# Designing a minibinder against a single-stranded DNA-binding protein

The target is a single-stranded DNA-binding protein from Alphaproteobacteria.

Target sequence: MTNIVVLVGNVGADPIARMTQGGTSITSLSVATSRRFKNSSGETTEQTEWHRITCFNGLGKICADYVRKGMKVSVQGRLHYTKWTDQDGTDRYGVEIYADEVNFLTKAPQAQEEAPAETKAPAKGRGKKAPVEQDLELADDIPF

Starting binder, 63 residues: QYYFTPEGFFDMMIAFNRLYEIVMKLLESEEEKKIVDEYFEKAENYMWYEFYKAQEEQQRLNQ

In silico complex, binder last:
């Protein structure tokens, strides 16, 4: 069984990171893709679509540390459909992409060589505290 | 409106996440934290749903 999405696009905002009660790191990215085509009048038109990307655990921490608005990234992941019931009792549906890999194709303008000196320094202090509880993060980045 | 543009939507999402962090620091009960976490997730799904609706309408108007 196969569920694979691959996209390349530009990051629209700095990542939004949080940690769940169970210690799972979650980082949300927004990535834009665009395509050009000619409309019926022969004019070149550009259509942009925004993708909701969710990165868990180790990948999430890396993305929170390094991804910034304006970067070009490649994302490989899988579709995840969401469903929730609103306060009127109506079922609502959404979609997001659970990332399995994110590659940084260009750095945010400026700066870049080594990020901060390199390192993922913040990840050291924070990642060590949250994720060590079960090492499941190494095995469960792709829980198929 | 600005909050239905991508830039405005992302500004709103960033602000909402900062509010979440503040609220979670103020809570002491693990059960209250779980409840707030669930409401935050629902609200986030709604904000994306409304954003996608606005983008779809914008595409329709551009035809």

Every structure and effect described here is a prediction, and none rests on a binding measurement.

## Around target Ile16 and Trp50

Trial 1 mutates the starting binder, our reference, at two sites: Asn17 to Gln and Gln55 to Met. Asn17, in helix 1, rests on target Ile16, while Gln55, in helix 2, only grazes target Trp50. Predicted binding is reduced. The variant cannot be placed reliably on the target, and neither mutation can be blamed individually.

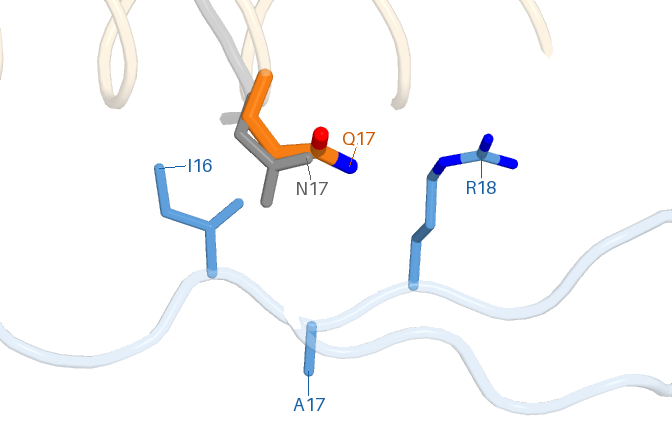
Asn17 to Gln beside target Ile16, Ala17 and Arg18, with the old side chain gray, the new one orange and target residues blue. These views use one predicted model apiece and draw its polar contacts as dashes; the discussion ignores those that don't recur across predictions.

Trial 2 combines Pro6 to Glu with Phe51 to His. Both original residues, one from each helix, lie against target Trp50. The pair is inferior by the score, and its binding geometry is uncertain. Putting polar groups in place of two nonpolar ones plausibly spoils the packing around the tryptophan.

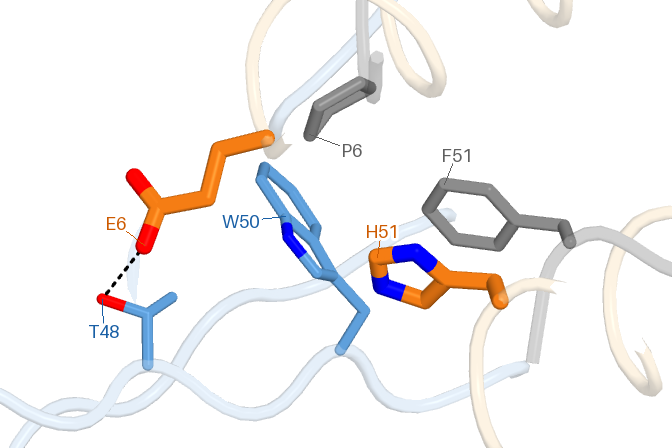
Pro6 to Glu and Phe51 to His, with target Thr48 and Trp50.

Trial 3 changes Tyr52 to Phe in helix 2, where the tyrosine hydrogen-bonds to the backbone of target Trp50. The mutation is predicted to be neutral, and the reference stands. Phenylalanine gives up the bond but packs against target Trp50 and Arg52, which may compensate.

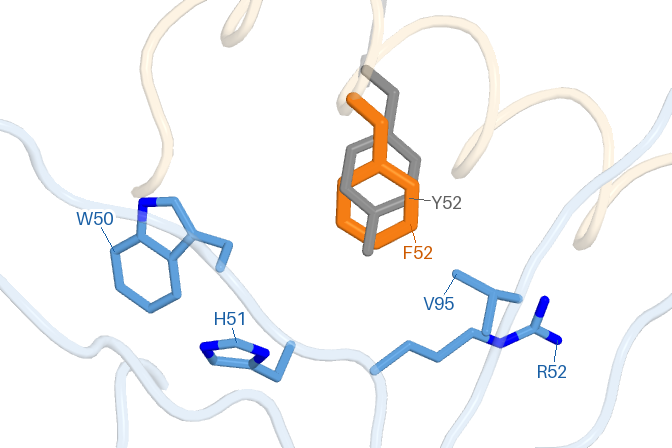
Tyr52 to Phe near target Trp50, His51 and Arg52.

## Target Trp84 and the stretch from Ala17 to Gln21

In trial 4, Tyr46 to Glu replaces a helix 2 ring that leans on target Trp84. Predicted binding is improved, and this becomes the reference. Glutamate keeps the packing and adds a hydrogen bond to the tryptophan. That bond may outweigh the repulsion expected from nearby target Asp86.

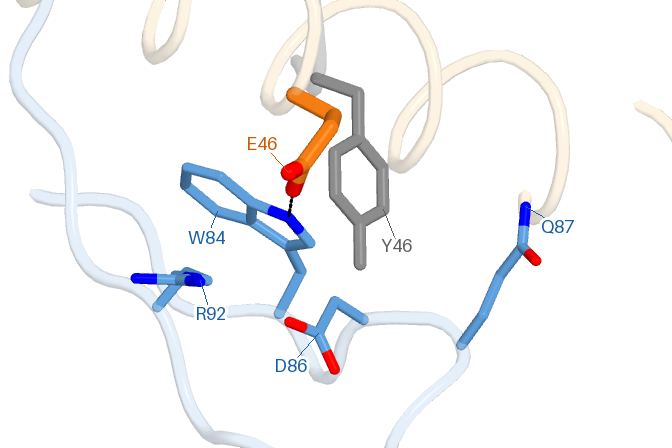
Tyr46 to Glu among target Trp84, Asp86 and Arg92.

Trial 5 tests Glu21 to Lys, at a helix 1 position that hardly reaches target Ala17. The variant is superior by the score, so Lys21 is carried forward. Lysine can donate a hydrogen bond to a carbonyl, as glutamate cannot, and it bonds to the backbone of target Ala17. Binder Tyr20 also gains a bond to the target Met19 backbone, and binder Asp37 settles against target Thr20, so the benefit may be spread along this strand.

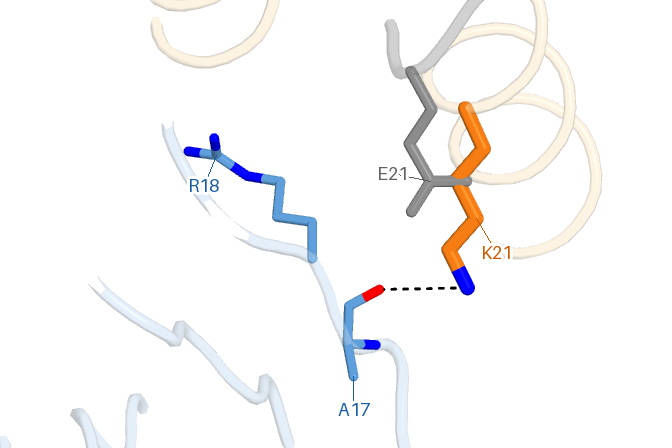
Glu21 to Lys beside target Ala17 and Arg18.

Trial 6 is Asn17 to His. In the current reference, this asparagine both touches target Ile16 and hydrogen-bonds to the target Ala17 backbone. The mutation is predicted to be deleterious. Histidine keeps both contacts and also reaches target Arg18, but binder Tyr20 loses its bond to target Met19, and binder Glu30 and Lys34 lose contacts with target Gln21. The larger side chain may nudge its neighbours out of position.

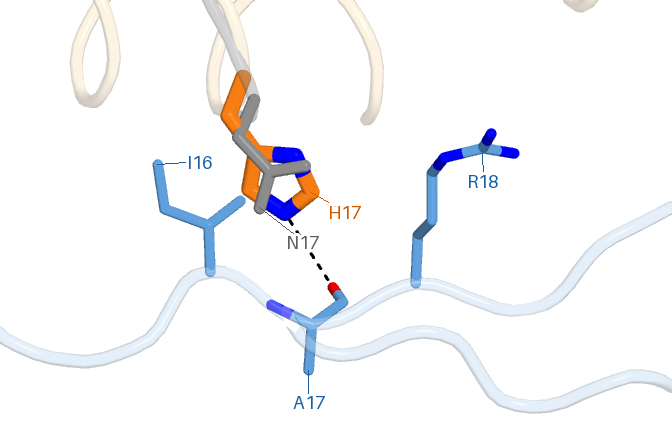
Asn17 to His with target Ile16, Ala17 and Arg18.

Trial 7 makes Asp37 to Asn in helix 2. The aspartate forms a salt bridge with target Arg18, packs against target Thr20 and hydrogen-bonds to the target Gln21 backbone. Predicted binding is reduced. Asparagine only brushes target Met19 through Gln21, and although binder Met13 gains a contact, binder Ile14, Asn17 and Tyr20 each lose one. Since the two side chains are similar in shape, the missing charge is the likely cause.

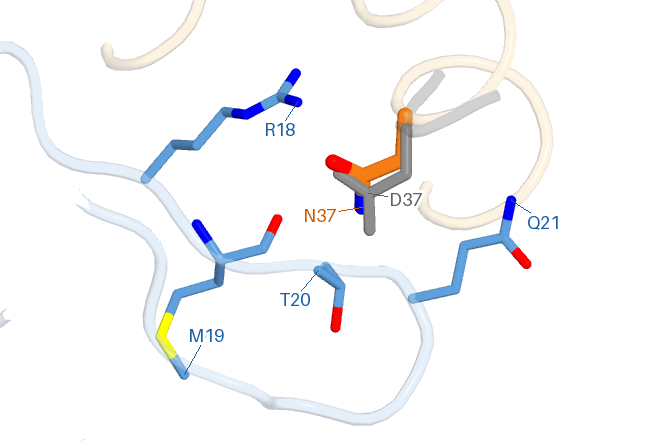
Asp37 to Asn facing target Arg18, Met19, Thr20 and Gln21.

## The tryptophans of the target

Trial 8 introduces Phe51 to Pro, where the binder's ring sits against target Trp50. The result is far inferior by the score, with no dependable bound arrangement. Proline removes the aromatic surface and lacks the backbone NH that a helix needs, so both packing and helix 2 itself probably suffer.

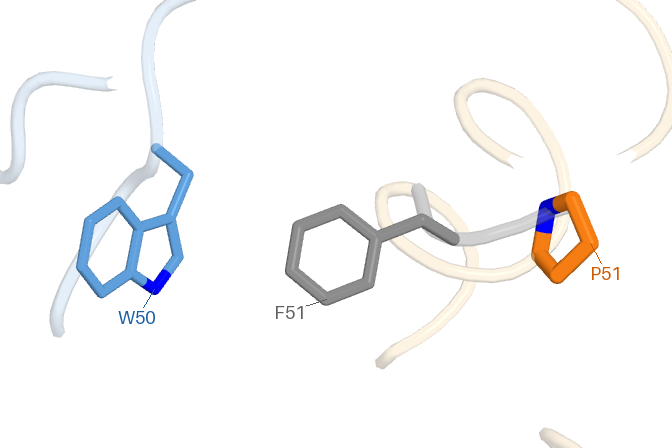
Phe51 to Pro near target Trp50, with the variant laid onto the earlier design's pose.

Trial 9 pairs Glu46 to Asp with Tyr49 to Trp. Glu46 packs against and hydrogen-bonds to target Trp84, while Tyr49 touches target Trp84 and Arg92 and bonds to the arginine. Together the mutations are predicted to be deleterious. Asp46 keeps the Trp84 contacts and avoids target Asp86, but Trp49 packs without the Arg92 bond. Binder Lys34 and Asp37 also lose contacts in the target's Thr20–Gln21 region. The missing Arg92 bond may matter, though the two mutations cannot be separated.

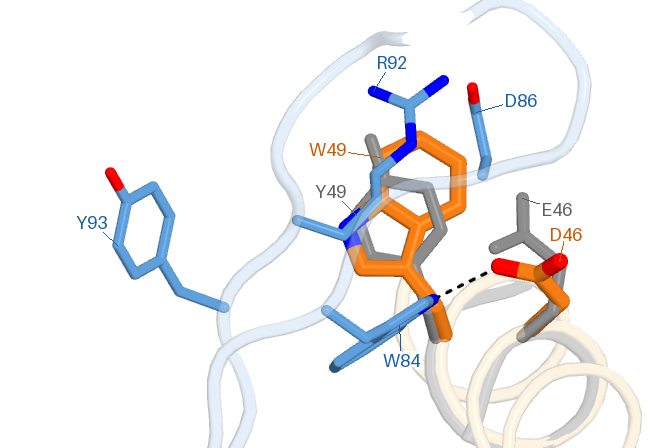
Glu46 to Asp and Tyr49 to Trp among target Trp84, Asp86 and Arg92.

Trial 10, Pro6 to Trp, enlarges a helix 1 residue that touches target Trp50. Predicted binding is reduced. The new ring keeps that contact and adds target Gly12, while binder Lys34 parts from target Gln21. These contacts offer no clear explanation.

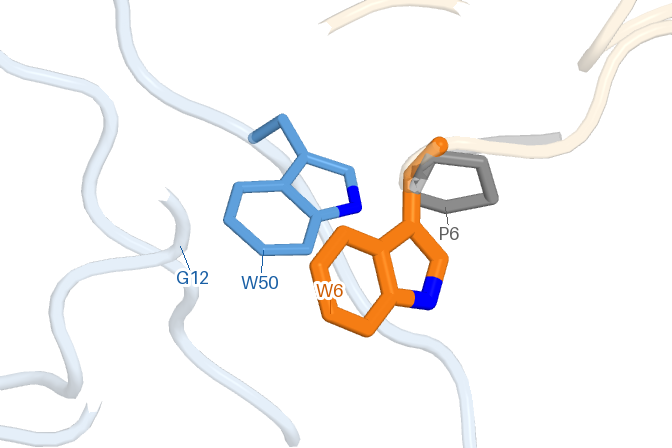
Pro6 to Trp next to target Gly12 and Trp50.

## Facing target Arg18, Gln21 and Arg52

Trial 11 changes Lys33 to Trp, at a helix 2 position resting on target Gln21. This variant is inferior by the score. Tryptophan touches target Thr20, Gln21 and the C-terminal Phe144, but binder Glu30 and Asp37 lose their hydrogen bonds to Gln21, and Asp37 leaves Thr20. Its bulk seems to displace useful polar contacts.

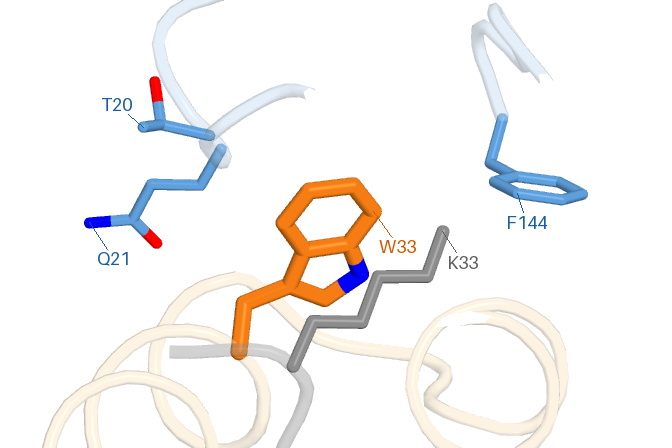
Lys33 to Trp with target Thr20, Gln21 and Phe144.

Trial 12 tries Asp37 to Ile, replacing the salt-bridge partner of target Arg18. The mutation is predicted to be deleterious. Isoleucine packs against target Thr20 and Gln21, and binder Glu41 takes up a salt bridge with Arg18. Binder Lys34 and Glu44 gain hydrogen bonds, but binder Tyr20 and Lys21 lose bonds and Ile14 leaves target Ile16. A charge supplied from another position apparently does not make up for Asp37.

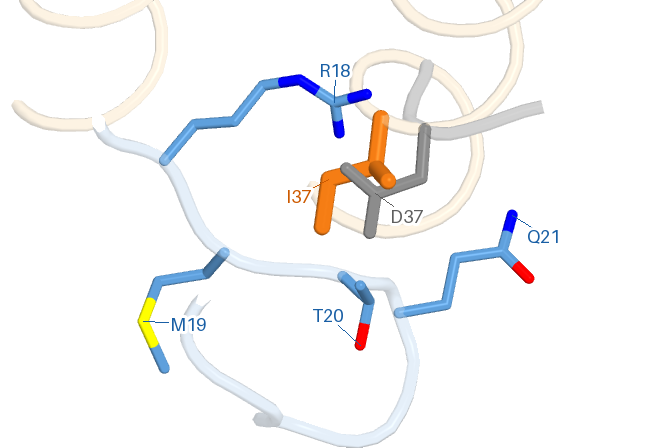
Asp37 to Ile facing target Arg18, Thr20 and Gln21.

In trial 13, Asn45 to Tyr alters a helix 2 residue that hydrogen-bonds to target Arg52 and touches target Trp84. Predicted binding is sharply reduced. Tyrosine packs against target Arg52, Thr82 and Trp84, but the hydrogen bond is gone, and binder Asn17, Tyr20 and Asp37 all lose contacts. A large ring here may shift the whole binder.

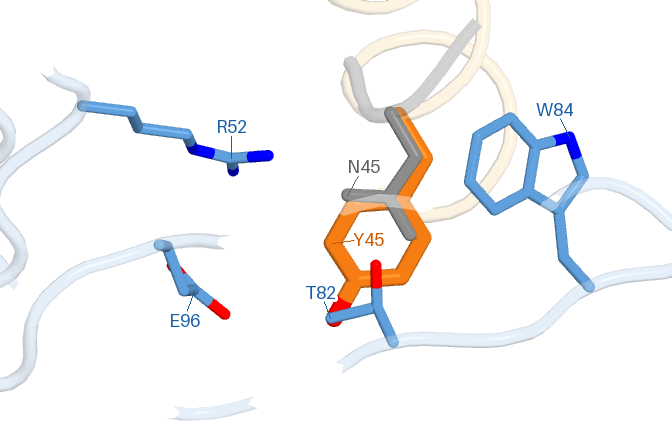
Asn45 to Tyr among target Arg52, Thr82 and Trp84.

Trial 14 is Asp37 to Leu, again at the position that engages target Arg18, Thr20 and Gln21. By the score it is greatly inferior. Leucine scarcely meets target Gln21, and binder Tyr20 loses its bond to target Arg18. All three replacements for Asp37 break both that bond and the aspartate's salt bridge, which suggests that its charge organizes the site. Leucine may fare worse than isoleucine because it offers almost nothing in return.

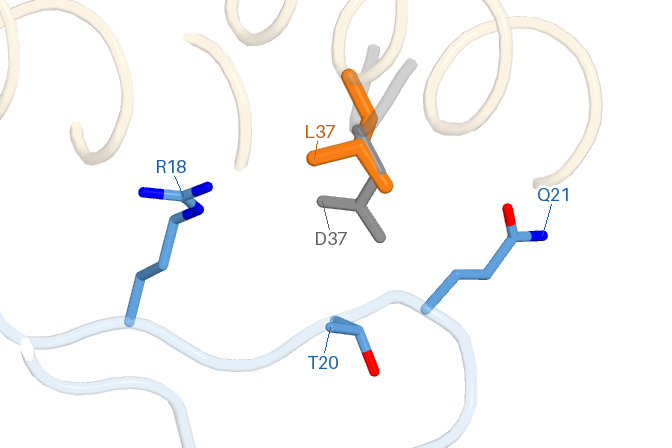
Asp37 to Leu near target Arg18, Thr20 and Gln21.

Trial 15 tests Asn17 to Tyr, where the binder's asparagine contacts target Ile16 and the Ala17 backbone. Predicted binding is reduced. Tyrosine lies against target Ile16 and Arg18 without the backbone bond. Binder Glu44 gains packing on target Arg52, but binder Tyr20 loses its bonds to target Arg18 and Met19, and binder Lys34 leaves target Gln21. As with histidine, extra bulk probably unsettles Tyr20.

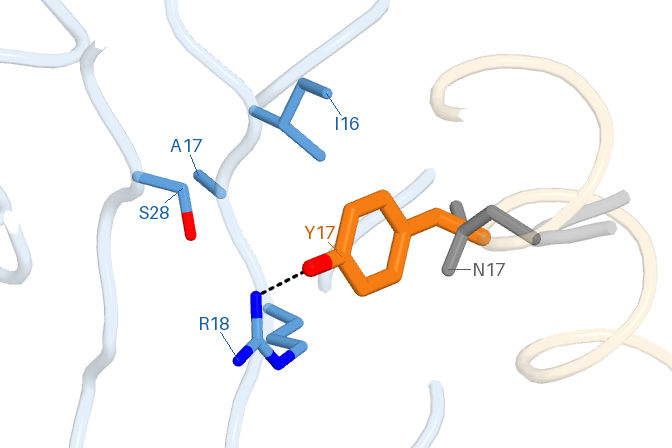
Asn17 to Tyr with target Ile16, Ala17 and Arg18.

Trial 16 makes Glu44 to Val, at a helix 2 position in marginal contact with target Ser28 and Arg52. The mutation is predicted to be beneficial and enters the reference. Valine only skims target Arg52, so no new contact accounts for the gain. Removing a charge that had no firm partner may lower the cost of shedding water.

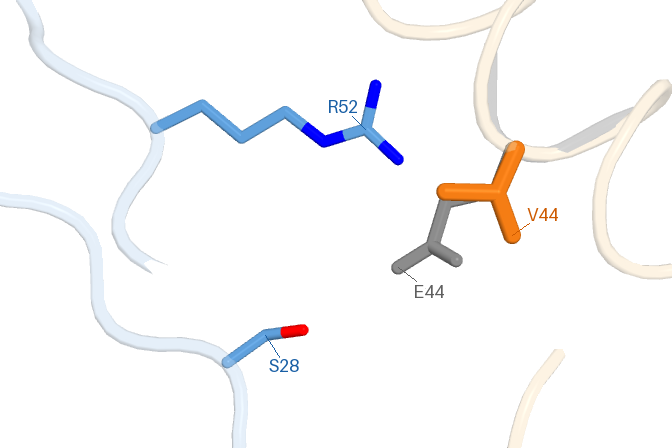
Glu44 to Val near target Ser28 and Arg52.

Trial 17 combines two binder mutations, Arg18 to Glu and Phe40 to Tyr. The binder's Arg18, in helix 1, has no persistent target contact, whereas Phe40, in helix 2, packs against the target's Arg18. The pair is superior by the score, and both are kept. Tyr40 preserves the packing, Glu18 likewise makes no lasting contact, and binder Lys21 loses its bond to target Ala17. The contacts do not explain the improvement, and neither mutation can be credited alone.

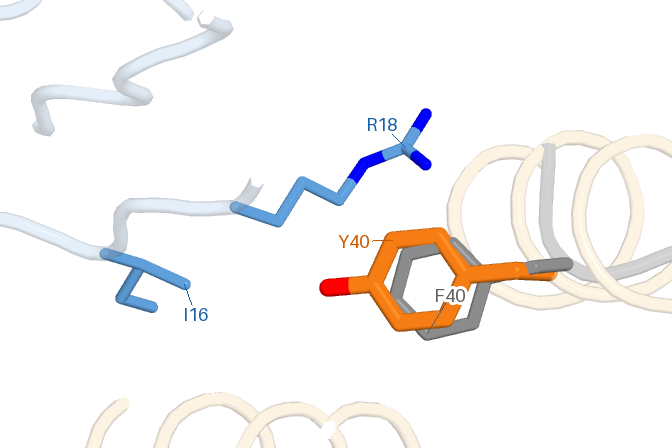
Phe40 to Tyr beside target Ile16 and Arg18.

## The interface as a whole

The best design comes from trial 17 and carries Arg18 to Glu, Glu21 to Lys, Phe40 to Tyr, Glu44 to Val and Tyr46 to Glu. It is far superior to the start by the score, and its interface is predicted with confidence.

Final binder: QYYFTPEGFFDMMIAFNELYKIVMKLLESEEEKKIVDEYYEKAVNEMWYEFYKAQEEQQRLNQ

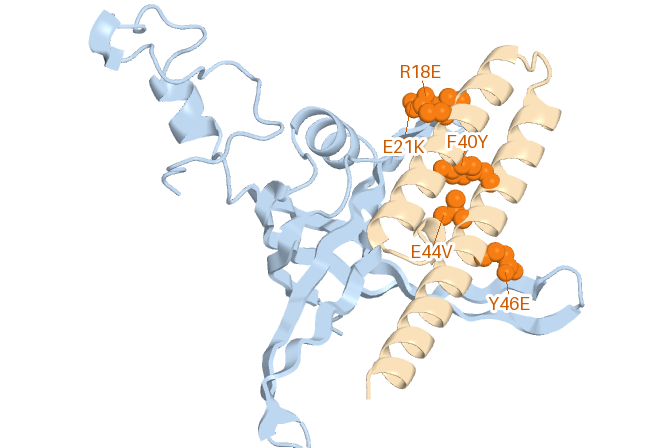
The final complex, with the target pale blue, the binder pale orange and side chains that differ from the start as orange spheres.

Around target Arg18 and Gln21, the predictions favor a polar network. Binder position 37 needs a negative charge, supplied by aspartate, while Tyr20 bonds to the arginine and an aromatic ring at 40 packs against it. Binder Glu30, Lys33 and Lys34 meet Gln21. Along the adjoining target strand, compact Asn17 and nonpolar Ile14 cover Ile16. Lysine is preferred to glutamate at binder position 21, although its backbone bond does not persist.

At target Trp50, the favored designs keep nonpolar packing from binder Pro6, Phe10 and Phe51, with either tyrosine or phenylalanine at 52. Around target Arg52, Trp84 and Arg92, they combine packing with hydrogen bonds through binder Asn45, Glu46 and Tyr49. Binder Trp48 covers Arg52, and valine is preferred to glutamate at 44.

The predictions argue against uncharged replacements at binder position 37, proline at 51, and large rings at 6, 17, 33 and 45. Those rings each touch more of the target, yet each costs contacts elsewhere, so a mutation should be judged across the whole interface.